User: The target is an IS200 family transposase from the Bacteroidota/Chlorobiota group.

Target sequence: MPQSLSKVYVHITYSTKDHYPFLDSQIRPRIFEYLGGICKGLESYPIKIGGHIDHVHVLCLLSRKVSQMKLVEELKKQSLNGRKRLSPNIQNFPGKEDMVFFQ

Starting nanobody, with both chains numbered sequentially: QVQLVESGGGLVQPRGSLRLSCAASGFTSSGAAMSWYRQAPGKEREMVSTIVDDFGFINYSDSVKGRFTISRDNAKNTVYLHMNSLKPEDTAVYYCNAFLYPGDPWGQGTQVTVSS

In silico complex, binder last:
Amino acid sequence: MPQSLSKVYVHITYSTKDHYPFLDSQIRPRIFEYLGGICKGLESYPIKIGGHIDHVHVLCLLSRKVSQMKLVEELKKQSLNGRKRLSPNIQNFPGKEDMVFFQ
Amino acid sequence: QVQLVESGGGLVQPRGSLRLSCAASGFTSSGAAMSWYRQAPGKEREMVSTIVDDFGFINYSDSVKGRFTISRDNAKNTVYLHMNSLKPEDTAVYYCNAFLYPGDPWGQGTQVTVSS
């Protein structure tokens, strides 16, 4: 039986553009649950996801099939999508839909 | 109390089909990322399929793409894995999993055996 001896753990941190307080306390745990699912869908097992109002920390076991760049890009994209889908009130932020990028 | 219960495993012939079910209780599964994992004897547990978003983010491991389909029935709080064109290499215990912050509940697993 082949045995995997190589495990790559990554700690990814990214913030909102201009530290905009996009991740309010009410939706933050739901966003973290969503991002954990994204990690799992990219075959990268989430160990811990956290952060605050303007940033995210992800510690995960990186898939041998997925680059760090692909994982980071998807996490940033899905942070925005998750925020929009988990809270209908995001539509009440005039001019914010294209401003919120995670860096 | 959060619980995941898998069912639908069994013995099937190659090229056969099975549908696995994962009944969730103690939380609303439509709001959670739900995954199927499997573990064959002597191997590490591996992701099979994950449904994060009913509209856009569903993914499959390369080994099952085109043969397996994940879906959910929100009225029954249940997630399914539709397995077609089964191969002996698909023999494993299949686990349902949810990512709940801060929890990460797992089911007890259901055995799928594809005879040669």

Advisor: All structures and binding effects discussed here are computed rather than measured.

User: What happens with the binder's Tyr101 to Phe, in CDR3?

Advisor: Predicted affinity falls sharply. Tyr101 rests against target Pro29, Phe32 and Glu33, and its backbone hydrogen bonds to Glu33. Phe removes only the hydroxyl, yet the binder has no reliable placement. The contacts don't explain this, though a purely nonpolar ring may suit the spot poorly.

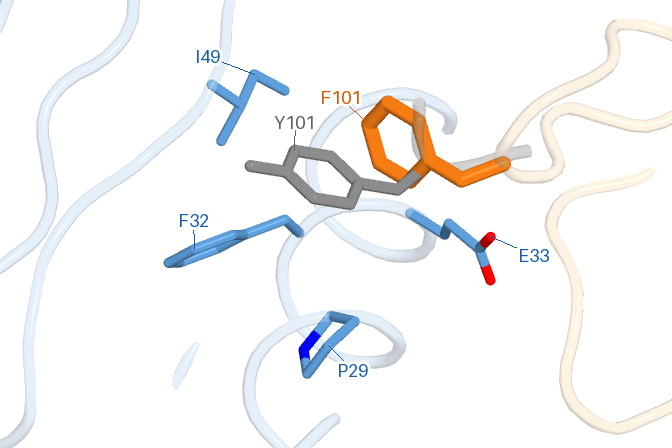
Tyr101 to Phe near target Pro29, Phe32 and Glu33, with the old side chain gray, the new one orange and target residues blue. These views use one predicted model apiece and draw its polar contacts as dashes; only those that persist from model to model count as bonds in the text.

User: And Ala33 to Val, in CDR1?

Advisor: This is predicted to be very harmful. Ala33 sits against Gly37 on a target helix, and with Val the binding arrangement becomes uncertain. Glycine lets a partner approach closely, probably too closely for a branched side chain.

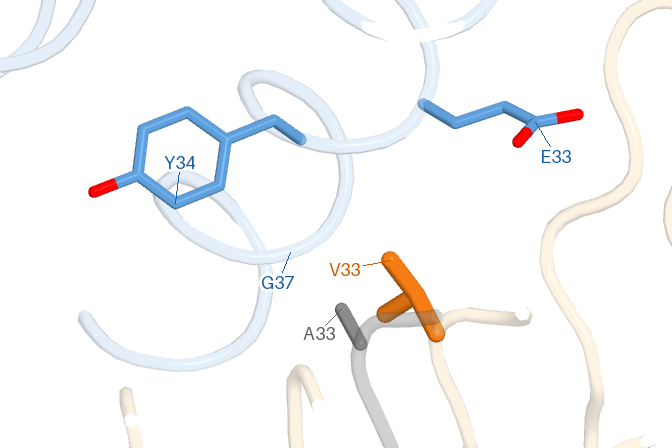
Ala33 to Val near target Glu33, Tyr34 and Gly37.

User: What about Asp53 to Ser, in CDR2?

Advisor: The predicted effect is negative. Asp53 hydrogen bonds to target Tyr34 and forms a salt bridge with Arg85. Short, neutral Ser keeps no lasting contact. The binder's Phe55 now leans on both target residues, apparently without replacing those polar bonds.

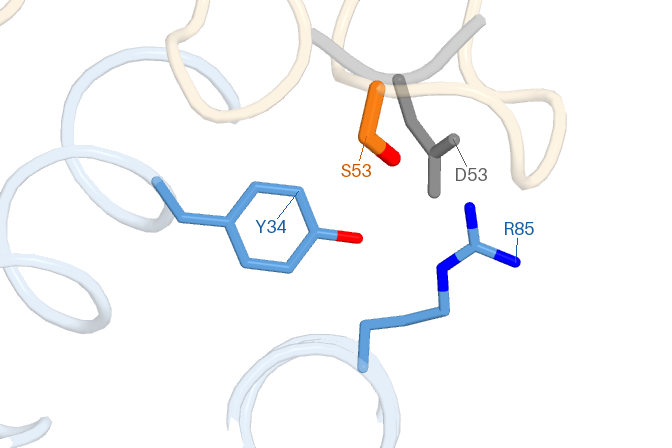
Asp53 to Ser beside target Tyr34 and Arg85.

User: How does Tyr101 to Ser fare?

Advisor: It is predicted to stabilize the complex, so this design becomes the parent sequence. Ser gives up target Pro29 and Phe32 but still touches Glu33 and keeps the backbone hydrogen bond to it. The binder's Phe55 also meets target Arg85. The ring seems dispensable, and since Tyr and Ser both outdo Phe, polarity may matter more than size.

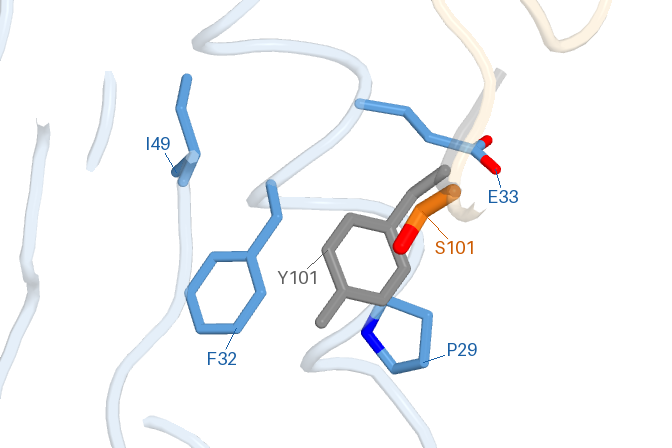
Tyr101 to Ser near target Pro29, Phe32 and Glu33.

User: What does Ser35 to Glu do in CDR1?

Advisor: It is predicted to destabilize the complex severely. Ser35 only grazes target Lys40. An acid might seem a natural partner for that lysine, but no dependable complex emerges. Glu may be too long, or its charge too buried.

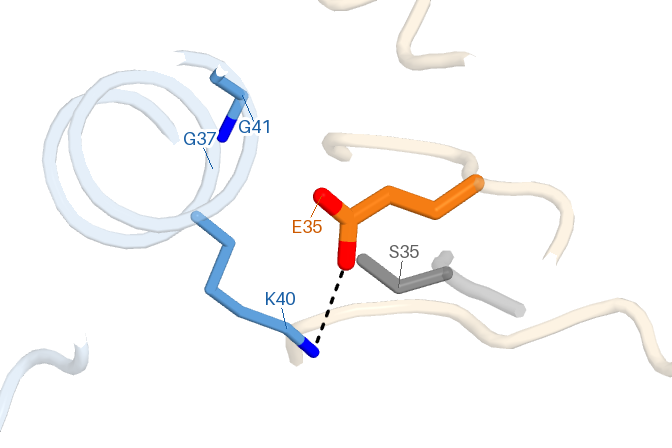
Ser35 to Glu near target Gly37, Lys40 and Gly41.

User: And Phe99 to Val, in CDR3?

Advisor: Predicted affinity falls steeply. The Phe99 ring spans target Glu33, Gly36, Lys40, Pro46 and Ile49, between helix and strand. With Val, the binder's position is unresolved. Although hydrophobic, Val is probably too short to fill that space.

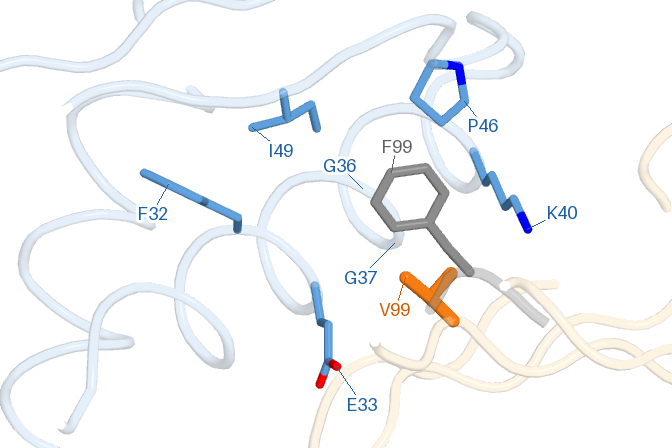
Phe99 to Val among target Glu33, Gly36, Lys40, Pro46 and Ile49.

User: What about Gly31 to Pro, in CDR1?

Advisor: This is predicted to be harmless, with no clear gain, and the parent sequence stays. Either residue just brushes target Arg30. With Pro, the backbone of binder Ser30 hydrogen bonds to Arg30, and binder Ala32 meets target Arg30 and Glu33. However, CDR3 loses the contacts of Phe99 with target Ile49 and Ser101 with Glu33, so gains and losses seem to cancel.

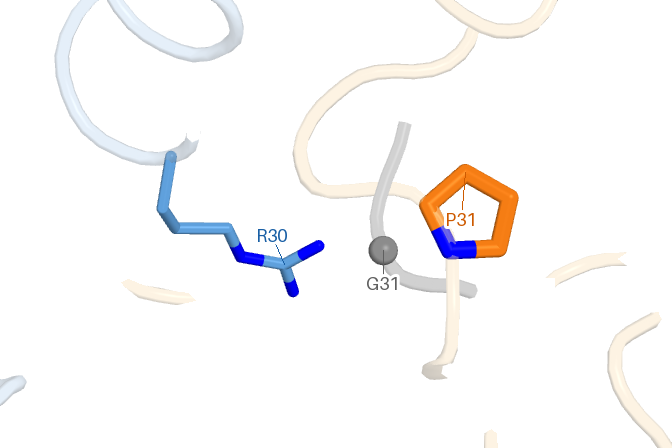
Gly31 to Pro beside target Arg30.

User: How about Asp104 to Gly, in CDR3?

Advisor: The edit is predicted to be harmful. Asp104 forms a salt bridge with target Lys40 and a hydrogen bond with Tyr45, and Gly can supply neither. The binder shifts. Its Phe57 reaches target Glu74, but Asn97 loses its bond to Lys40, Met47 leaves Gly41, and Phe99 leaves Glu33. The acid appears to anchor this side of the interface.

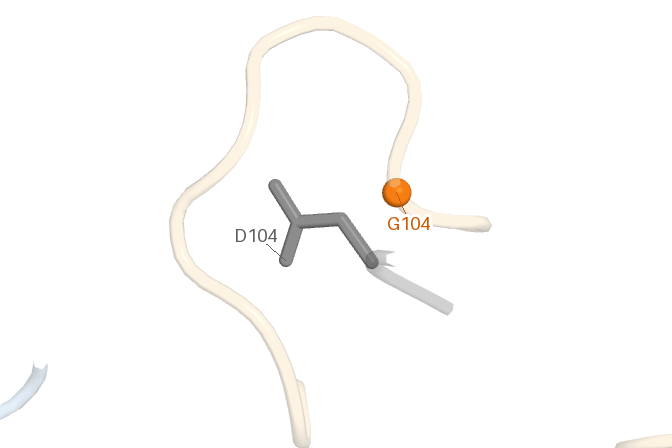
Asp104 to Gly, with the old binder laid onto the new pose and no target residue close enough to draw.

User: What happens with Phe99 to Tyr?

Advisor: Predicted affinity falls. Tyr keeps most of the ring's contacts but loses target Ile49. Binder Phe57 gains target Leu42 and Glu74, while Asp104 and the framework's Trp106 let go of target Tyr45, and Met47 of Gly41. The hydroxyl may fit poorly at the site's nonpolar end, nudging the binder aside.

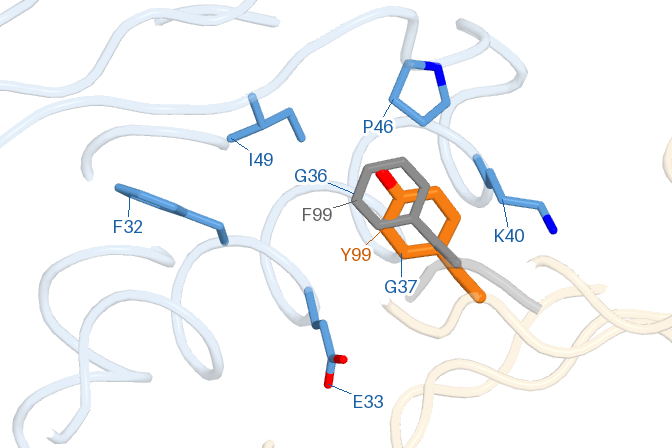
Phe99 to Tyr among target Glu33, Gly36, Lys40, Pro46 and Ile49.

User: And its neighbor, Ala98 to Leu?

Advisor: The predicted effect is strongly negative. Both residues make only glancing contact with target Lys40, but with Leu, binder Ser101 loses its hold on target Glu33, including the backbone bond. The extra bulk may distort CDR3.

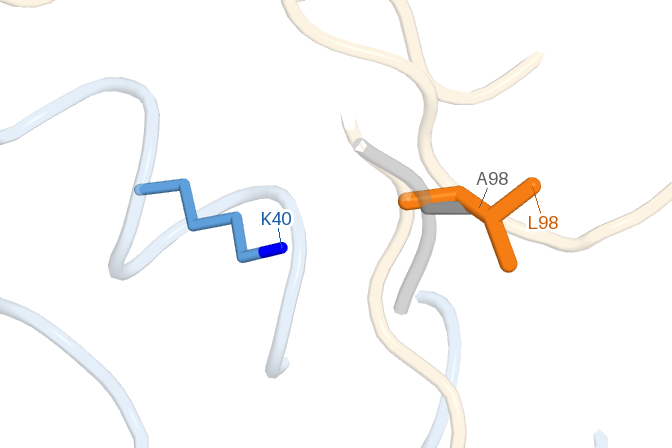
Ala98 to Leu near target Lys40.

User: What does Thr50 to Arg do in CDR2?

Advisor: It is predicted to destabilize the complex greatly. Thr50 lies against target Gly37 and Gly41, and the Arg variant finds no convincing placement. A long, charged side chain probably cannot fit against this flat helix face, and nearby target Lys40 may repel it.

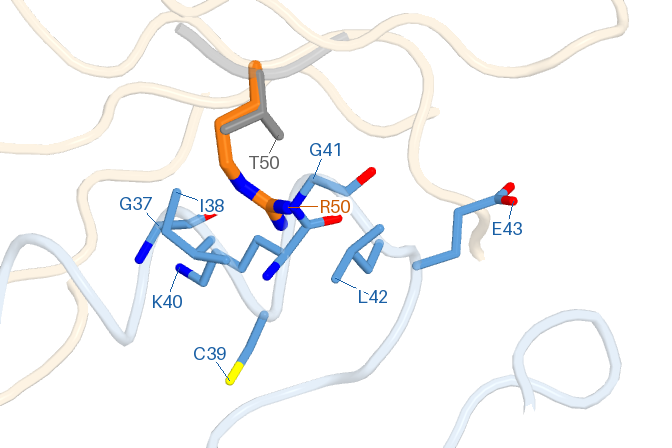
Thr50 to Arg, laid onto the earlier design's pose, near target Gly37, Lys40 and Gly41.

User: What about Gly56 to Glu in CDR2, together with Leu100 to Val in CDR3?

Advisor: The pair is predicted to be harmful. Before and after, position 56 merely skims target Arg85 and position 100 skims target Glu33, and the new Glu forms no salt bridge. The contacts don't explain the loss, and neither edit can be singled out.

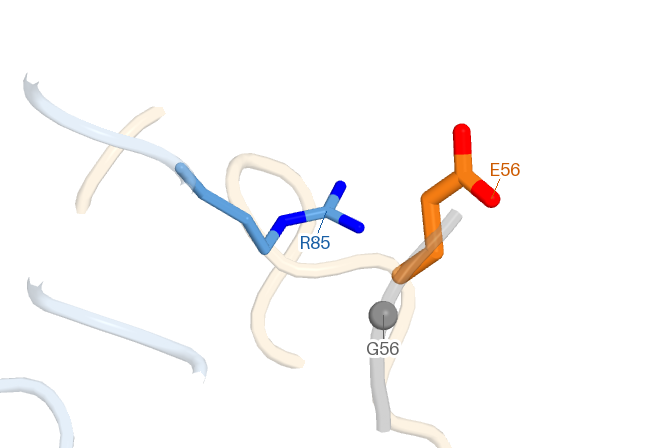
Gly56 to Glu near target Arg85.

User: And Asp104 to Met?

Advisor: Predicted affinity falls a long way, and the complex cannot be placed with confidence. Met has neither the charge to pair with target Lys40 nor a good acceptor for target Tyr45. Taken with the Gly design, this suggests the position needs its carboxylate, and that bulk is no substitute.

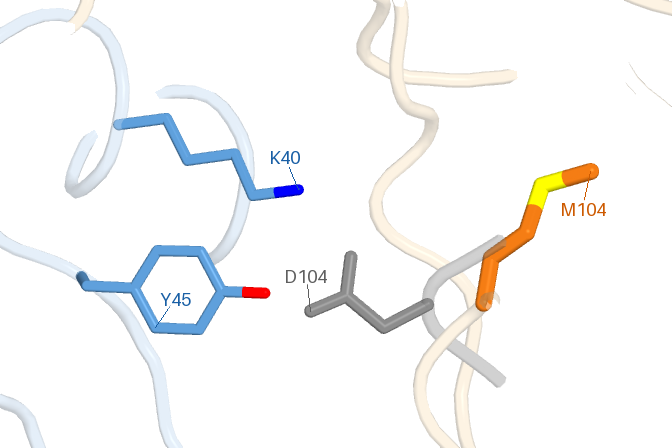
Asp104 to Met, laid onto the earlier design's pose, beside target Lys40 and Tyr45.

User: How do Phe55 to Leu and Phe57 to Trp fare together in CDR2?

Advisor: They are predicted to be helpful, and both enter the parent sequence. Phe55 rests only on target Arg85, whereas Leu touches Arg30, Tyr34 and Leu86 and bonds to Arg85 through its backbone. Phe57 covers target Ile38 and Gly41. Trp adds Tyr34, Leu42, Glu74 and Gln78, and hydrogen bonds to Glu74, which its ring NH allows and Phe cannot do.

Binder Asp54 also gains a salt bridge with target Arg30, while Met47 and Asn59 lose packing against target Gly41, and Phe99 against Glu33. Broader coverage of the helices plausibly outweighs these losses, though the credit cannot be divided between the edits.

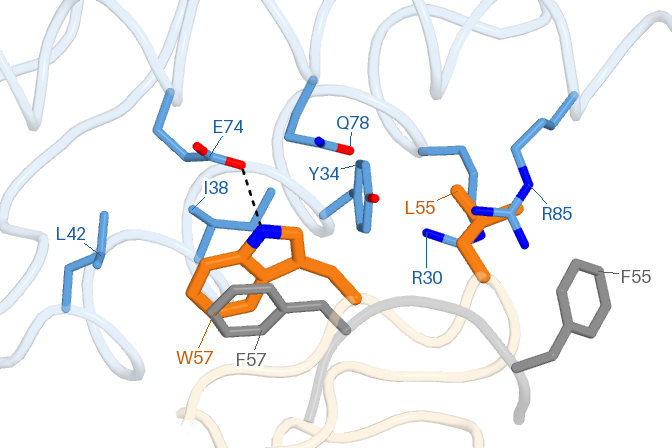
Phe55 to Leu and Phe57 to Trp among target Arg30, Tyr34, Ile38, Leu42, Glu74, Gln78 and Arg85.

User: What does Gly31 to Pro do in this parent sequence?

Advisor: Here predicted affinity rises, and Pro31 is carried forward. Gly31 has no lasting target contact, and Pro only brushes Arg30. Its neighbors do more: binder Ser30 makes a backbone hydrogen bond to target Arg30, while Ala32 lies against Arg30 and bonds through its backbone to Glu33. Binder Ala33 loses target Gly37, but the earlier CDR3 losses do not recur. Proline may stiffen CDR1 in a useful shape, with a benefit that depends on the surrounding sequence.

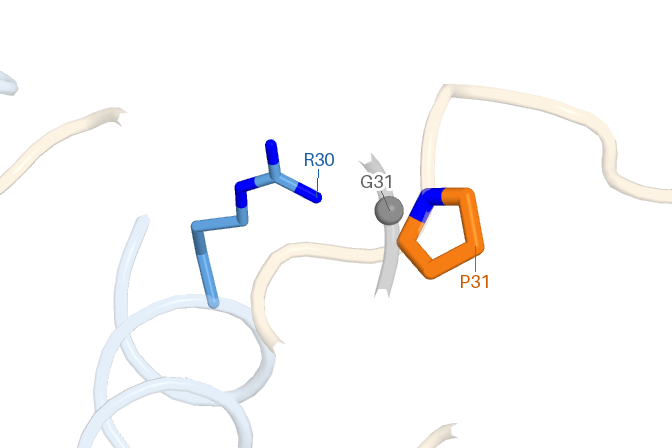
Gly31 to Pro next to target Arg30.

User: What about Asp54 to Trp in CDR2, with Asn97 to Glu in CDR3?

Advisor: The predicted effect is heavily negative, so the parent sequence stands. Trp54 lies against target Tyr34, Arg85 and Leu86 and keeps the backbone bond to Arg85, but forfeits Asp54's salt bridge with Arg30 and hydrogen bond with Tyr34. Glu97 turns a hydrogen bond with target Lys40 into a salt bridge, and binder Leu55 gains target Ile38. Meanwhile, binder Ser30 and Ala32 lose their grip on target Arg30, and the backbone bond to Glu33 goes too. Disruption around Arg30 is a plausible cause, but neither edit is isolated.

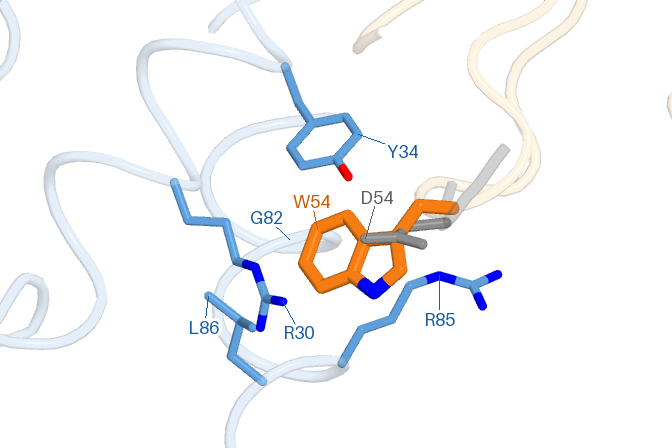
Asp54 to Trp near target Arg30, Tyr34, Arg85 and Leu86.

User: Which design is best overall?

Advisor: The one combining Gly31 to Pro, Phe55 to Leu, Phe57 to Trp and Tyr101 to Ser. Its predicted affinity is far above the start's, and its interface is modelled with confidence.

Final sequence: QVQLVESGGGLVQPRGSLRLSCAASGFTSSPAAMSWYRQAPGKEREMVSTIVDDLGWINYSDSVKGRFTISRDNAKNTVYLHMNSLKPEDTAVYYCNAFLSPGDPWGQGTQVTVSS

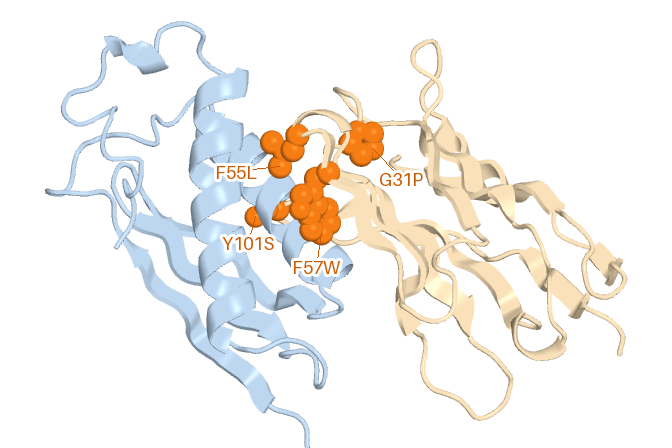
The final complex, with the target pale blue, the binder pale orange and side chains that differ from the start as orange spheres.

User: What does this target want from a binder?

Advisor: The predictions favor compact binder residues, Ala33 and Thr50, facing the flat helix surface at target Gly37 and Gly41, with hydrophobic groups on either side. Phe99 fills the space by target Gly36 and Pro46, while Trp57, introduced with Leu55, covers target Ile38 and Leu42 and bonds to Glu74.

Polar anchors complete the site. Binder Asp104 holds target Lys40 and Tyr45, with Asn97 also bonding to Lys40, and binder Asp54 engages target Arg30 and Tyr34. Pro31, alongside the edited CDR2, helps the CDR1 backbone reach target Arg30 and Glu33, and small, polar Ser suits binder position 101.

The predictions disfavor larger side chains at binder positions 33, 35, 50 and 98, Val or Tyr at 99, Phe at 101, and removing the acid at 53 or 104. Placing a new acid near a basic target residue does not by itself ensure a gain.